The target is a YwpF-like protein from Bacillaceae.

Target sequence: MKSFRLISLQIVDEENVTDIEIKEGLIINKEDASGNWLIEVFVDEKFIPHFEEACEEQKDIVVQVVITKKENDPAAFKSKVCTIKRINGNASILLRGSLTKIKNDYPAMLLEYLLEQGFTGDDLLREFREKIVSRPKIVLPKKV

Starting nanobody, numbered sequentially rather than by an antibody scheme: EVQLVESGGGLVQAGGSLRLSCVASGIILGRVGMAWYRQPPGNERDWVATIHKRSTVEADSVKGRFTVSRDNAKNTLYLQMNSLEPEDTATYYCWDVPNNIWGQGTLVTVSS

Computed backbone of the complex, before any changes:
């Protein structure tokens, strides 16, 4: 059983990526035959609605996480929300899941984002090179 | 394009009620997380309430006085505000959480 610090978590559904601001987080590889991972996050209560229906209905959600260092590539987990415990304006949320394919292609998302910001030519290349390493969070405008 | 347009703000006496509306175009409200925030004069925006599908949470400061809801047929988000207090005076905004899109805001002034 190995544990790692959770740096960030995003909920991925359809074309939407919702960034969940975490106060603290832990991810545990149970190293069992089933390939189970446990994810625990401590968040502001304002994020509870993003987890509550999945918990009640025992529906799978996909989460993307970055562990240990913010420069690491995201890993995606097909997860169930096991518990939501409310604690003085915050919540502890426990998920159980397994590795899955990343639904959002970060390089393509980054490129689209930089083009939307107006970067072209050498400026685009320079920004892409820098940000593919630093991996900032990006939110793309949703097209209708 | 996505547009969010708030309405229903105005001047109201303490103890009164208002219902704010946020009409969306370019998105289907039932498929995204939405929130209400407010910005008191001279202060930062404060979270008021979140709705995602059928789940809602309201901030402790609006403790049973405010209720967020949605009418999917009208593609409209609501904030029912009861027992208003002068401290509730603010510009109220609706927010498309995953896309980081805000409405223009609607001013609520609560007088003593």

All structures and changes in binding described here are computational predictions, and none has been checked by experiment.

## Design 1: G26S+I51F

G26S+I51F is predicted to impair binding severely. In the starting nanobody, Gly26 of CDR1 only grazes the target's Val144, and Ile51 of CDR2 has no consistent partner on the target. The variant cannot be placed reliably, a loss these sparse contacts do not explain. The starting sequence remains the working design.

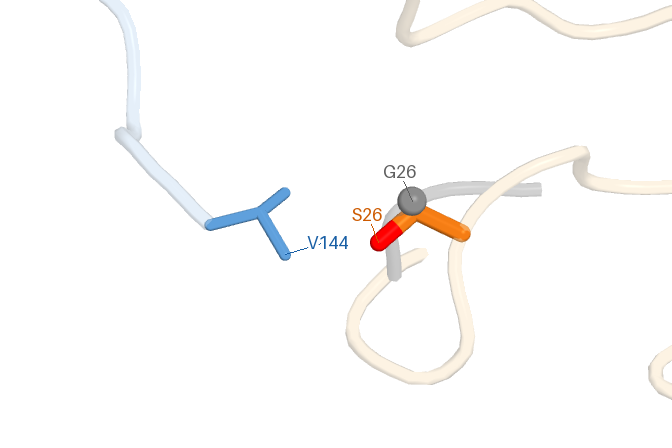
G26S overlaid on the earlier pose near target Val144, with the old side chain in gray, the new one in orange and target residues in blue. The close-ups each come from a single predicted structure, whose polar contacts are dashed; only those that persist from model to model count as bonds in the text.

## Design 2: K53G

K53G is computed to be strongly unfavorable. Lys53 in CDR2 rests against the target's Glu53, close to the like charge of target Lys59. Glycine removes that potential repulsion, yet no dependable binding mode remains. The lost packing, or a more flexible loop, probably outweighs any electrostatic relief, and lysine is retained.

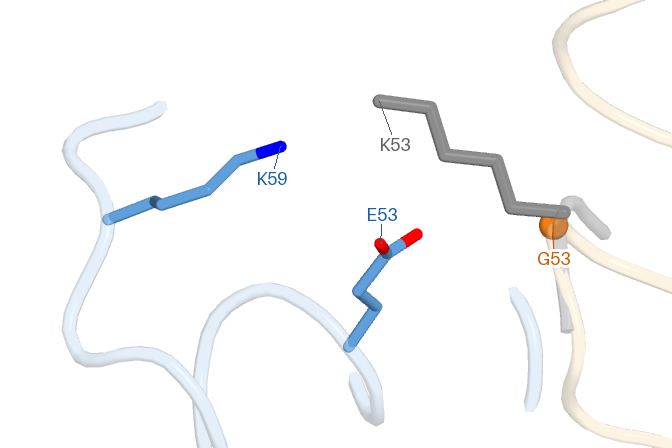
K53G overlaid on the earlier pose, with target Glu53 and Lys59.

## Design 3: V32I+P98A

With V32I+P98A, the modelled interface improves, and the pair enters the working design. Ile32 in CDR1 brushes the target's Asn16, as valine does. In CDR3, Pro98 lies against target Asn16, whereas Ala98 also reaches Thr18, perhaps because the loop settles differently along this strand. The gain comes despite a lost salt bridge between binder Arg31 and target Glu14, and cannot be assigned to either mutation alone.

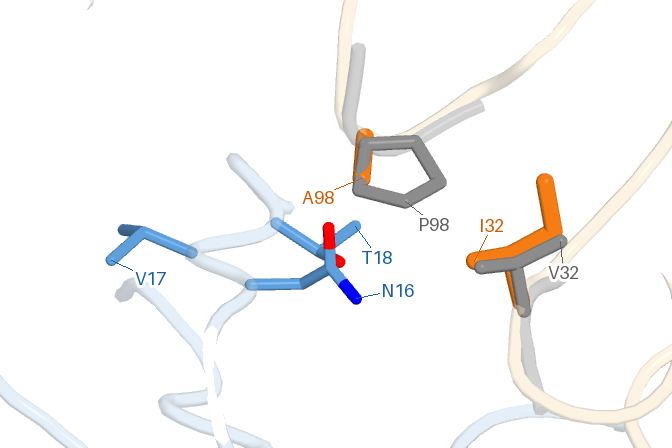
P98A and V32I beside target Asn16, Val17 and Thr18.

## Design 4: R31S+T56E

R31S+T56E makes the nanobody less likely to bind, by the model, and is set aside. Arg31 lightly contacts the target's Asp13 and Asn16, while Ser31 has no lasting contact. Binder position 56 skims target Pro49 with either side chain. Both mutations make the binder more negative, which may suit this acidic surface poorly.

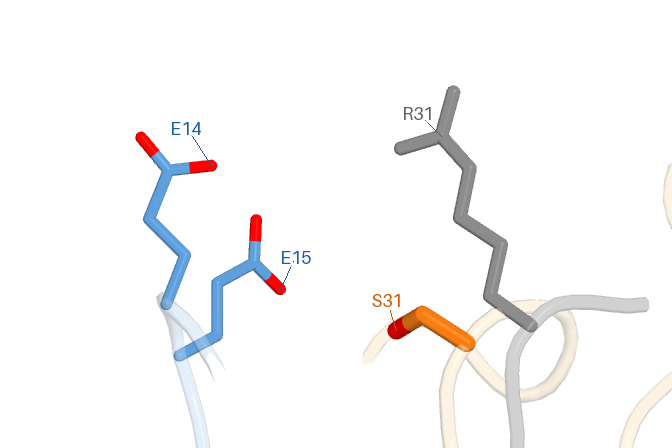
R31S near target Glu14 and Glu15.

## Design 5: A98N

A98N is predicted to impair binding. Alanine sits against the target's Asn16 and Thr18; asparagine keeps the Asn16 contact, hydrogen-bonds to Thr18 and adds a backbone hydrogen bond with target Lys137. A polar amide must shed water to enter an interface, and these bonds may not repay that cost. The working design keeps Ala98.

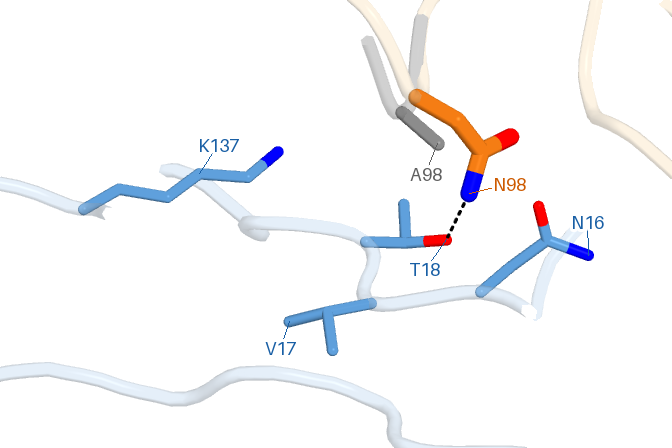
A98N with target Asn16, Val17, Thr18 and Lys137.

## Design 6: H52F+A98L

Under H52F+A98L, the modelled interface deteriorates sharply, and neither mutation is kept. Beforehand, binder His52 lies against the target's helical Pro49 and His50, and Ala98 against its Asn16 and Thr18. Afterwards the nanobody has no well-defined placement. Larger hydrophobic side chains could disturb either patch, and the pair does not reveal which.

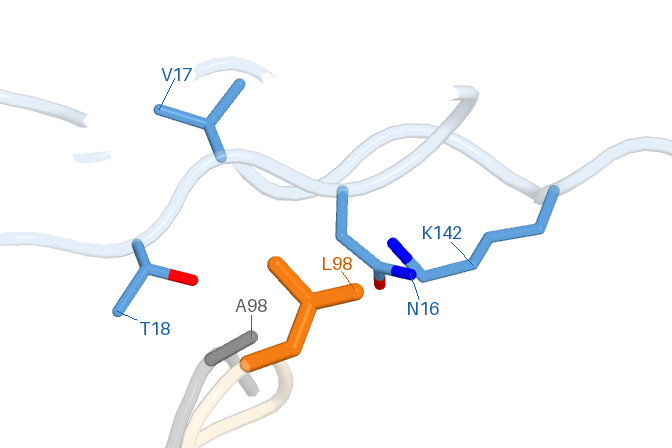
A98L overlaid on the earlier pose, with target Asn16, Val17, Thr18 and Lys142.

## Design 7: N100H

N100H is computed to be favorable and joins V32I+P98A in the working design. Asn100 in CDR3 makes no persistent contact, whereas histidine just reaches the target's Asp19. Binder Val97 also comes to rest against target His50. Since the direct contact is so light, the benefit may arise partly from a better seating of CDR3.

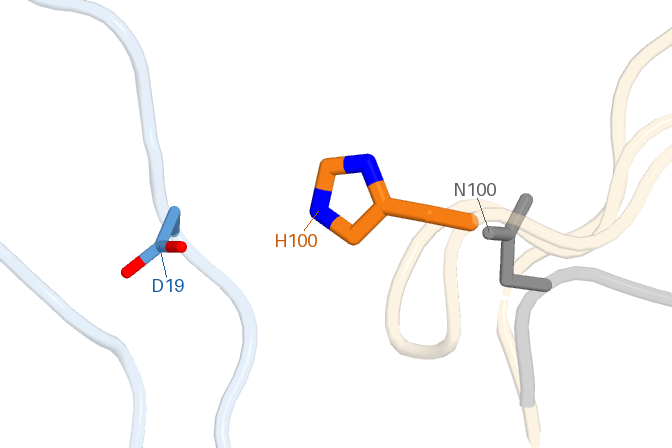
N100H beside target Asp19.

## Design 8: G33N+H100Y

G33N+H100Y is far less likely to bind, by the model, and is discarded. Binder Gly33 and His100 make only glancing contacts, with target His50 and Asp19 respectively, but the variant finds no reliable orientation. There may be little room for a side chain at position 33, although the larger ring at 100 could equally be responsible.

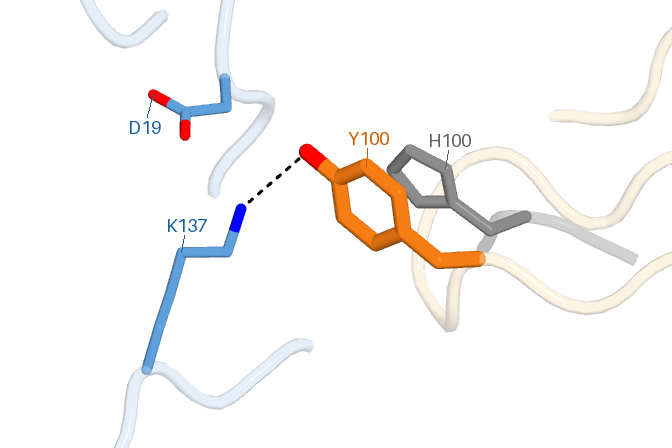
H100Y with target Asp19 and Lys137.

## Design 9: H52F

H52F alone is predicted to impair binding greatly. Binder His52 fits against the target's Pro49 and His50 and hydrogen-bonds to the Pro49 backbone; with phenylalanine, no credible complex emerges. The new ring is larger and cannot form that bond, suggesting that the site needs histidine's polarity or compact shape. This mutation could by itself account for Design 6, and His52 stays.

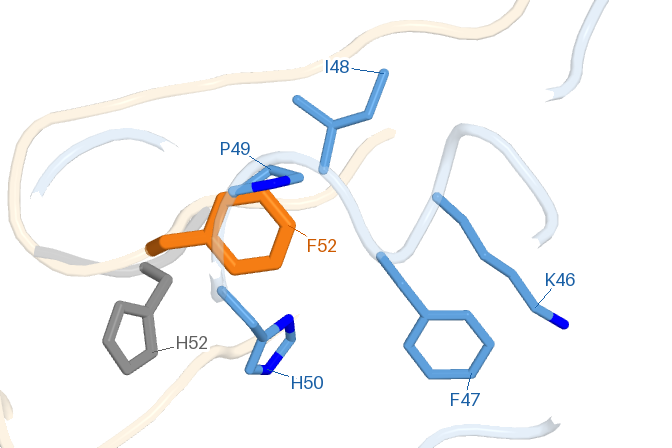
H52F overlaid on the earlier pose, with target Lys46 through His50.

## Design 10: S55K+A98R

S55K+A98R is computed to be highly unfavorable and is not adopted. Binder Ser55 nestles against the target's Pro49 and Glu52, hydrogen-bonding to the latter, while Ala98 meets target Asn16 and Thr18. With both replaced, the binding geometry becomes uncertain. Positive charge might seem suited to an acidic target, but one or both long side chains probably fail to fit these close quarters.

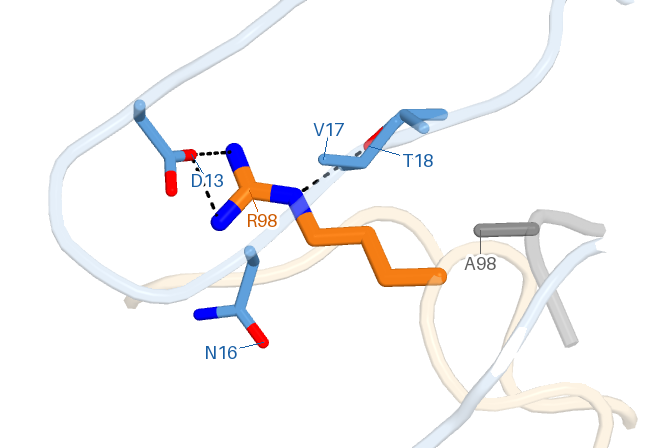
A98R with target Asp13, Asn16, Val17 and Thr18.

## Design 11: I32V

The reversion I32V leaves predicted binding essentially unchanged. Both branched side chains only skim the target's Asn16, so the extra carbon of isoleucine appears to matter little in this background. The working design continues with Ile32.

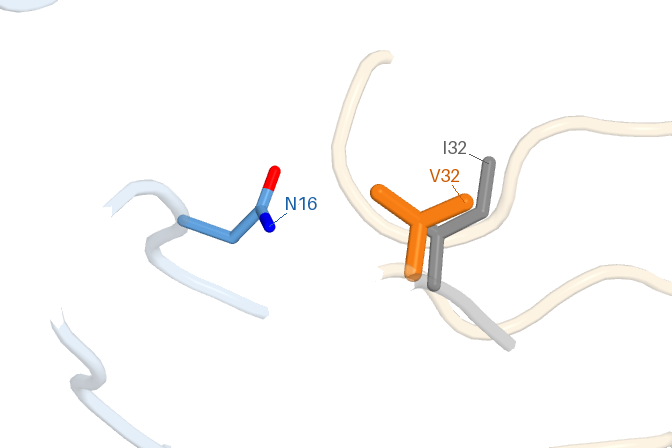
I32V beside target Asn16.

## Design 12: R31I+A98V

With R31I+A98V, the modelled interface deteriorates markedly. In the working design, which stays as it is, Arg31 now lies against the target's Glu15 and forms a salt bridge with it, while Ala98 contacts target Asn16 and Thr18. The variant has no trustworthy placement. Isoleucine cannot supply the charge pair, and branched valine may crowd the strand, but their effects are not separated.

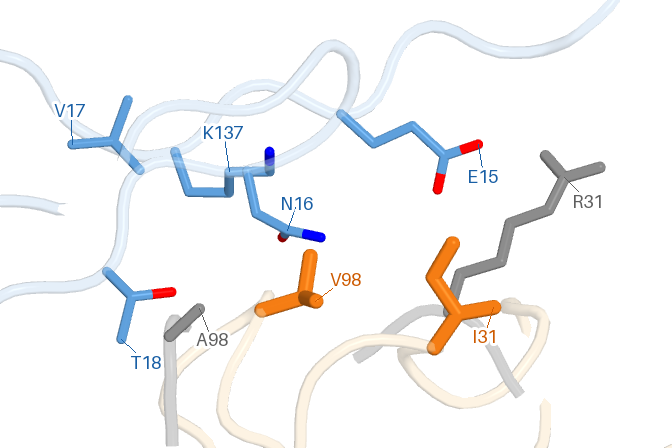
A98V and R31I overlaid on the earlier pose, with target Glu15 through Thr18 and Lys137.

## Design 13: L29V+A98P

L29V+A98P is predicted to improve binding, and both mutations are carried forward. Neither leucine nor valine at binder position 29 steadily engages the target, and the restored Pro98 meets target Asn16 and Thr18 just as alanine does. Binder Arg31 even loses its packing against target Glu15. The contacts thus leave the gain unexplained, though a subtle change in loop shape or rigidity is possible.

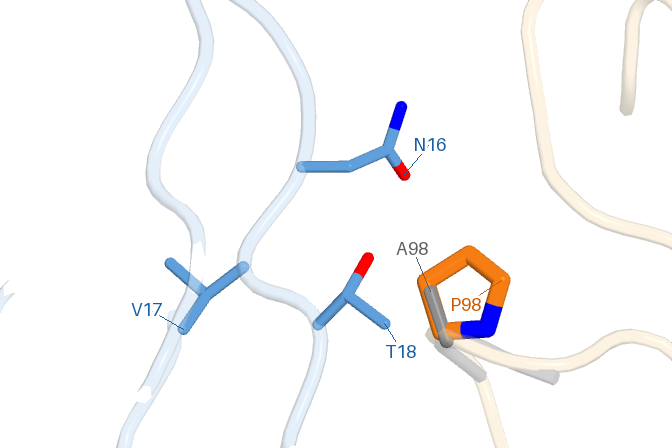
A98P beside target Asn16, Val17 and Thr18.

## Design 14: R54Y+E58R

R54Y+E58R is computed to be unfavorable, so the working design stands. Binder Arg54 forms a salt bridge with the target's Glu57, whereas tyrosine finds no regular partner. Position 58 of the binder stays at the fringe of target Glu45 whichever charge it carries. Losing the Arg54 bridge is a plausible cause, and a new one between binder Lys53 and target Glu53 apparently does not compensate.

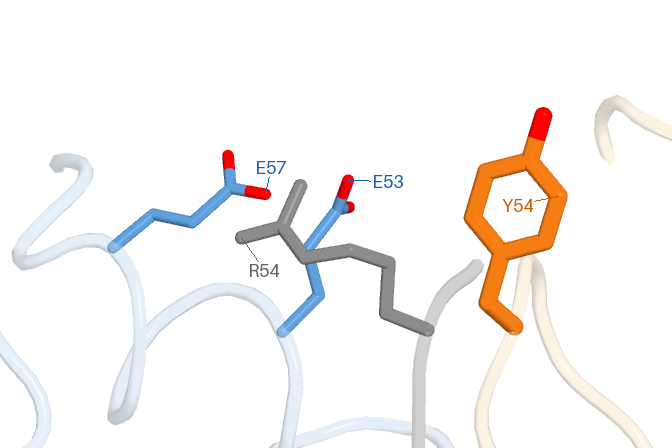
R54Y with target Glu53 and Glu57.

## Design 15: G33N+K53N

G33N+K53N leaves the nanobody much less likely to bind, by the model, and is dropped. Before the change, Gly33 grazes target His50 and Lys53 leans on target Glu53; after it, the complex is poorly defined. The result echoes Designs 2 and 8, so either added bulk at 33 or loss of the long, positive side chain at 53 could be responsible.

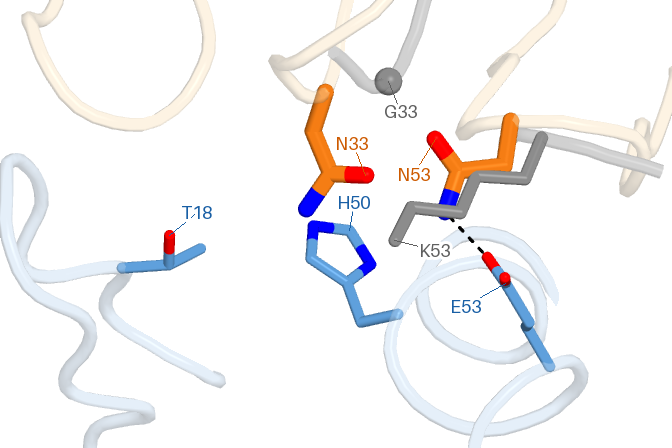
K53N and G33N overlaid on the earlier pose, with target Thr18, His50 and Glu53.

## Design 16: I32M+H52L

I32M+H52L is predicted to impair binding and is not retained. The nanobody adopts a different pose. Met32 trades a faint contact with target Asn16 for packing against Leu26 and a backbone hydrogen bond with Ser3. Leu52 leaves the target's Pro49 and His50 for its Leu26, Ile28, Leu38, Glu40 and Leu94. Removing histidine may release the binder from the helix, and the largely hydrophobic alternative site seems a poorer match overall.

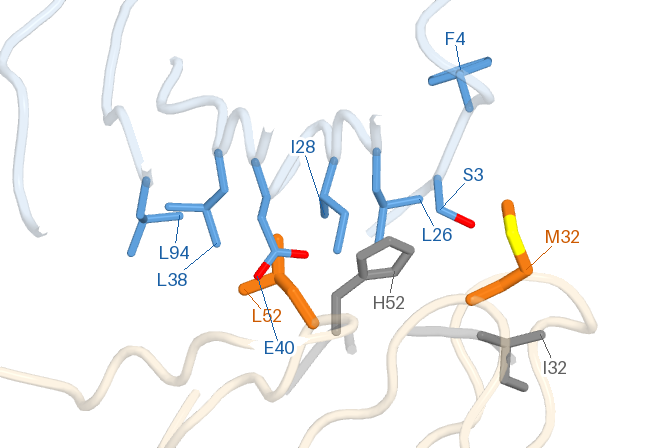
H52L and I32M, with the old binder overlaid on the new pose, among target Ser3, Phe4, Leu26, Ile28, Leu38, Glu40 and Leu94.

## Design 17: H52F

H52F, applied to the current working design, is again computed to be strongly unfavorable. Histidine still contacts target Pro49 and His50 and bonds to the Pro49 backbone, and its replacement again yields no convincing arrangement. The intervening mutations in CDR1 and CDR3 do not appear to relax the need for His52, which is kept.

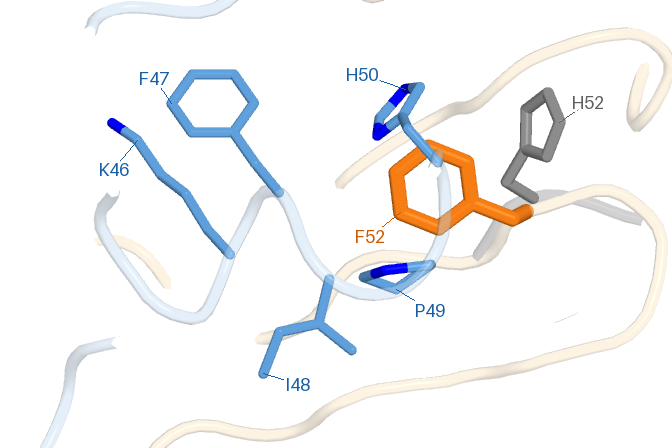
H52F overlaid on the earlier pose, beside target Lys46, Phe47, Ile48, Pro49 and His50.

## Design 18: K53R

K53R is computed to be about neutral, and the working design keeps lysine. Arginine preserves the packing against target Glu53 and avoids the close approach to target Lys59, without evident benefit. Taken with the glycine and asparagine variants, this suggests that a long, positive side chain matters more here than the nearby repulsion.

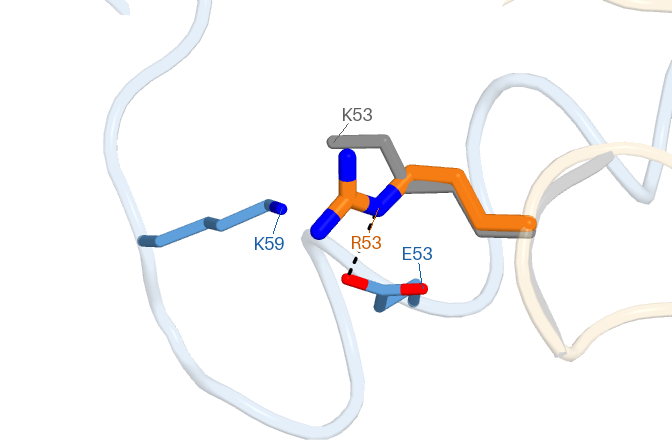
K53R with target Glu53 and Lys59.

## What the predictions favor

The best design overall is Design 13, which differs from the start by L29V+V32I+N100H. Its interface is modelled with confidence, and it is predicted to bind far better than the starting nanobody.

Final sequence: EVQLVESGGGLVQAGGSLRLSCVASGIIVGRIGMAWYRQPPGNERDWVATIHKRSTVEADSVKGRFTVSRDNAKNTLYLQMNSLEPEDTATYYCWDVPNHIWGQGTLVTVSS

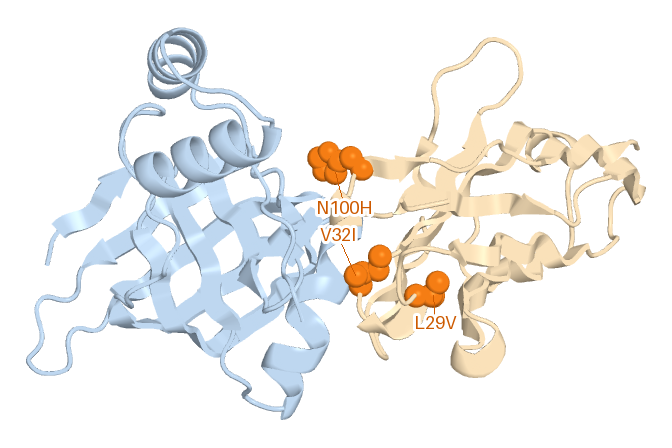
The final complex, with the target in pale blue, the binder in pale orange and side chains that differ from the start as orange spheres.

The predictions favor a binder whose CDR2 grips the target's helical surface from Glu45 to Glu57. Binder His52 is the clearest requirement, combining a compact ring with a hydrogen bond to the backbone of target Pro49. Around that proline sit the binder's small Thr50, Ser55 and Val57, while framework Tyr37 and Trp47 engage target Lys46; the case for these rests mainly on their contacts. Position 53 accepts lysine or arginine against target Glu53. Binder Arg54 and Arg31 pair with target Glu57 and Glu15 and seem worth preserving, although each is replaced only alongside another mutation.

At the target's Asn16 to Asp19 strand, the predictions favor compact proline or alanine at binder position 98 and histidine at 100, the only gain traced to a single mutation. Valine and isoleucine serve about equally at 32. The predictions argue against hydrophobic replacements for His52, short side chains at 53 and asparagine at 98, and, less certainly, against added bulk at 33, 55 or 98. On this target, modelled gains come from modest changes in CDR1 and CDR3 that leave CDR2 intact.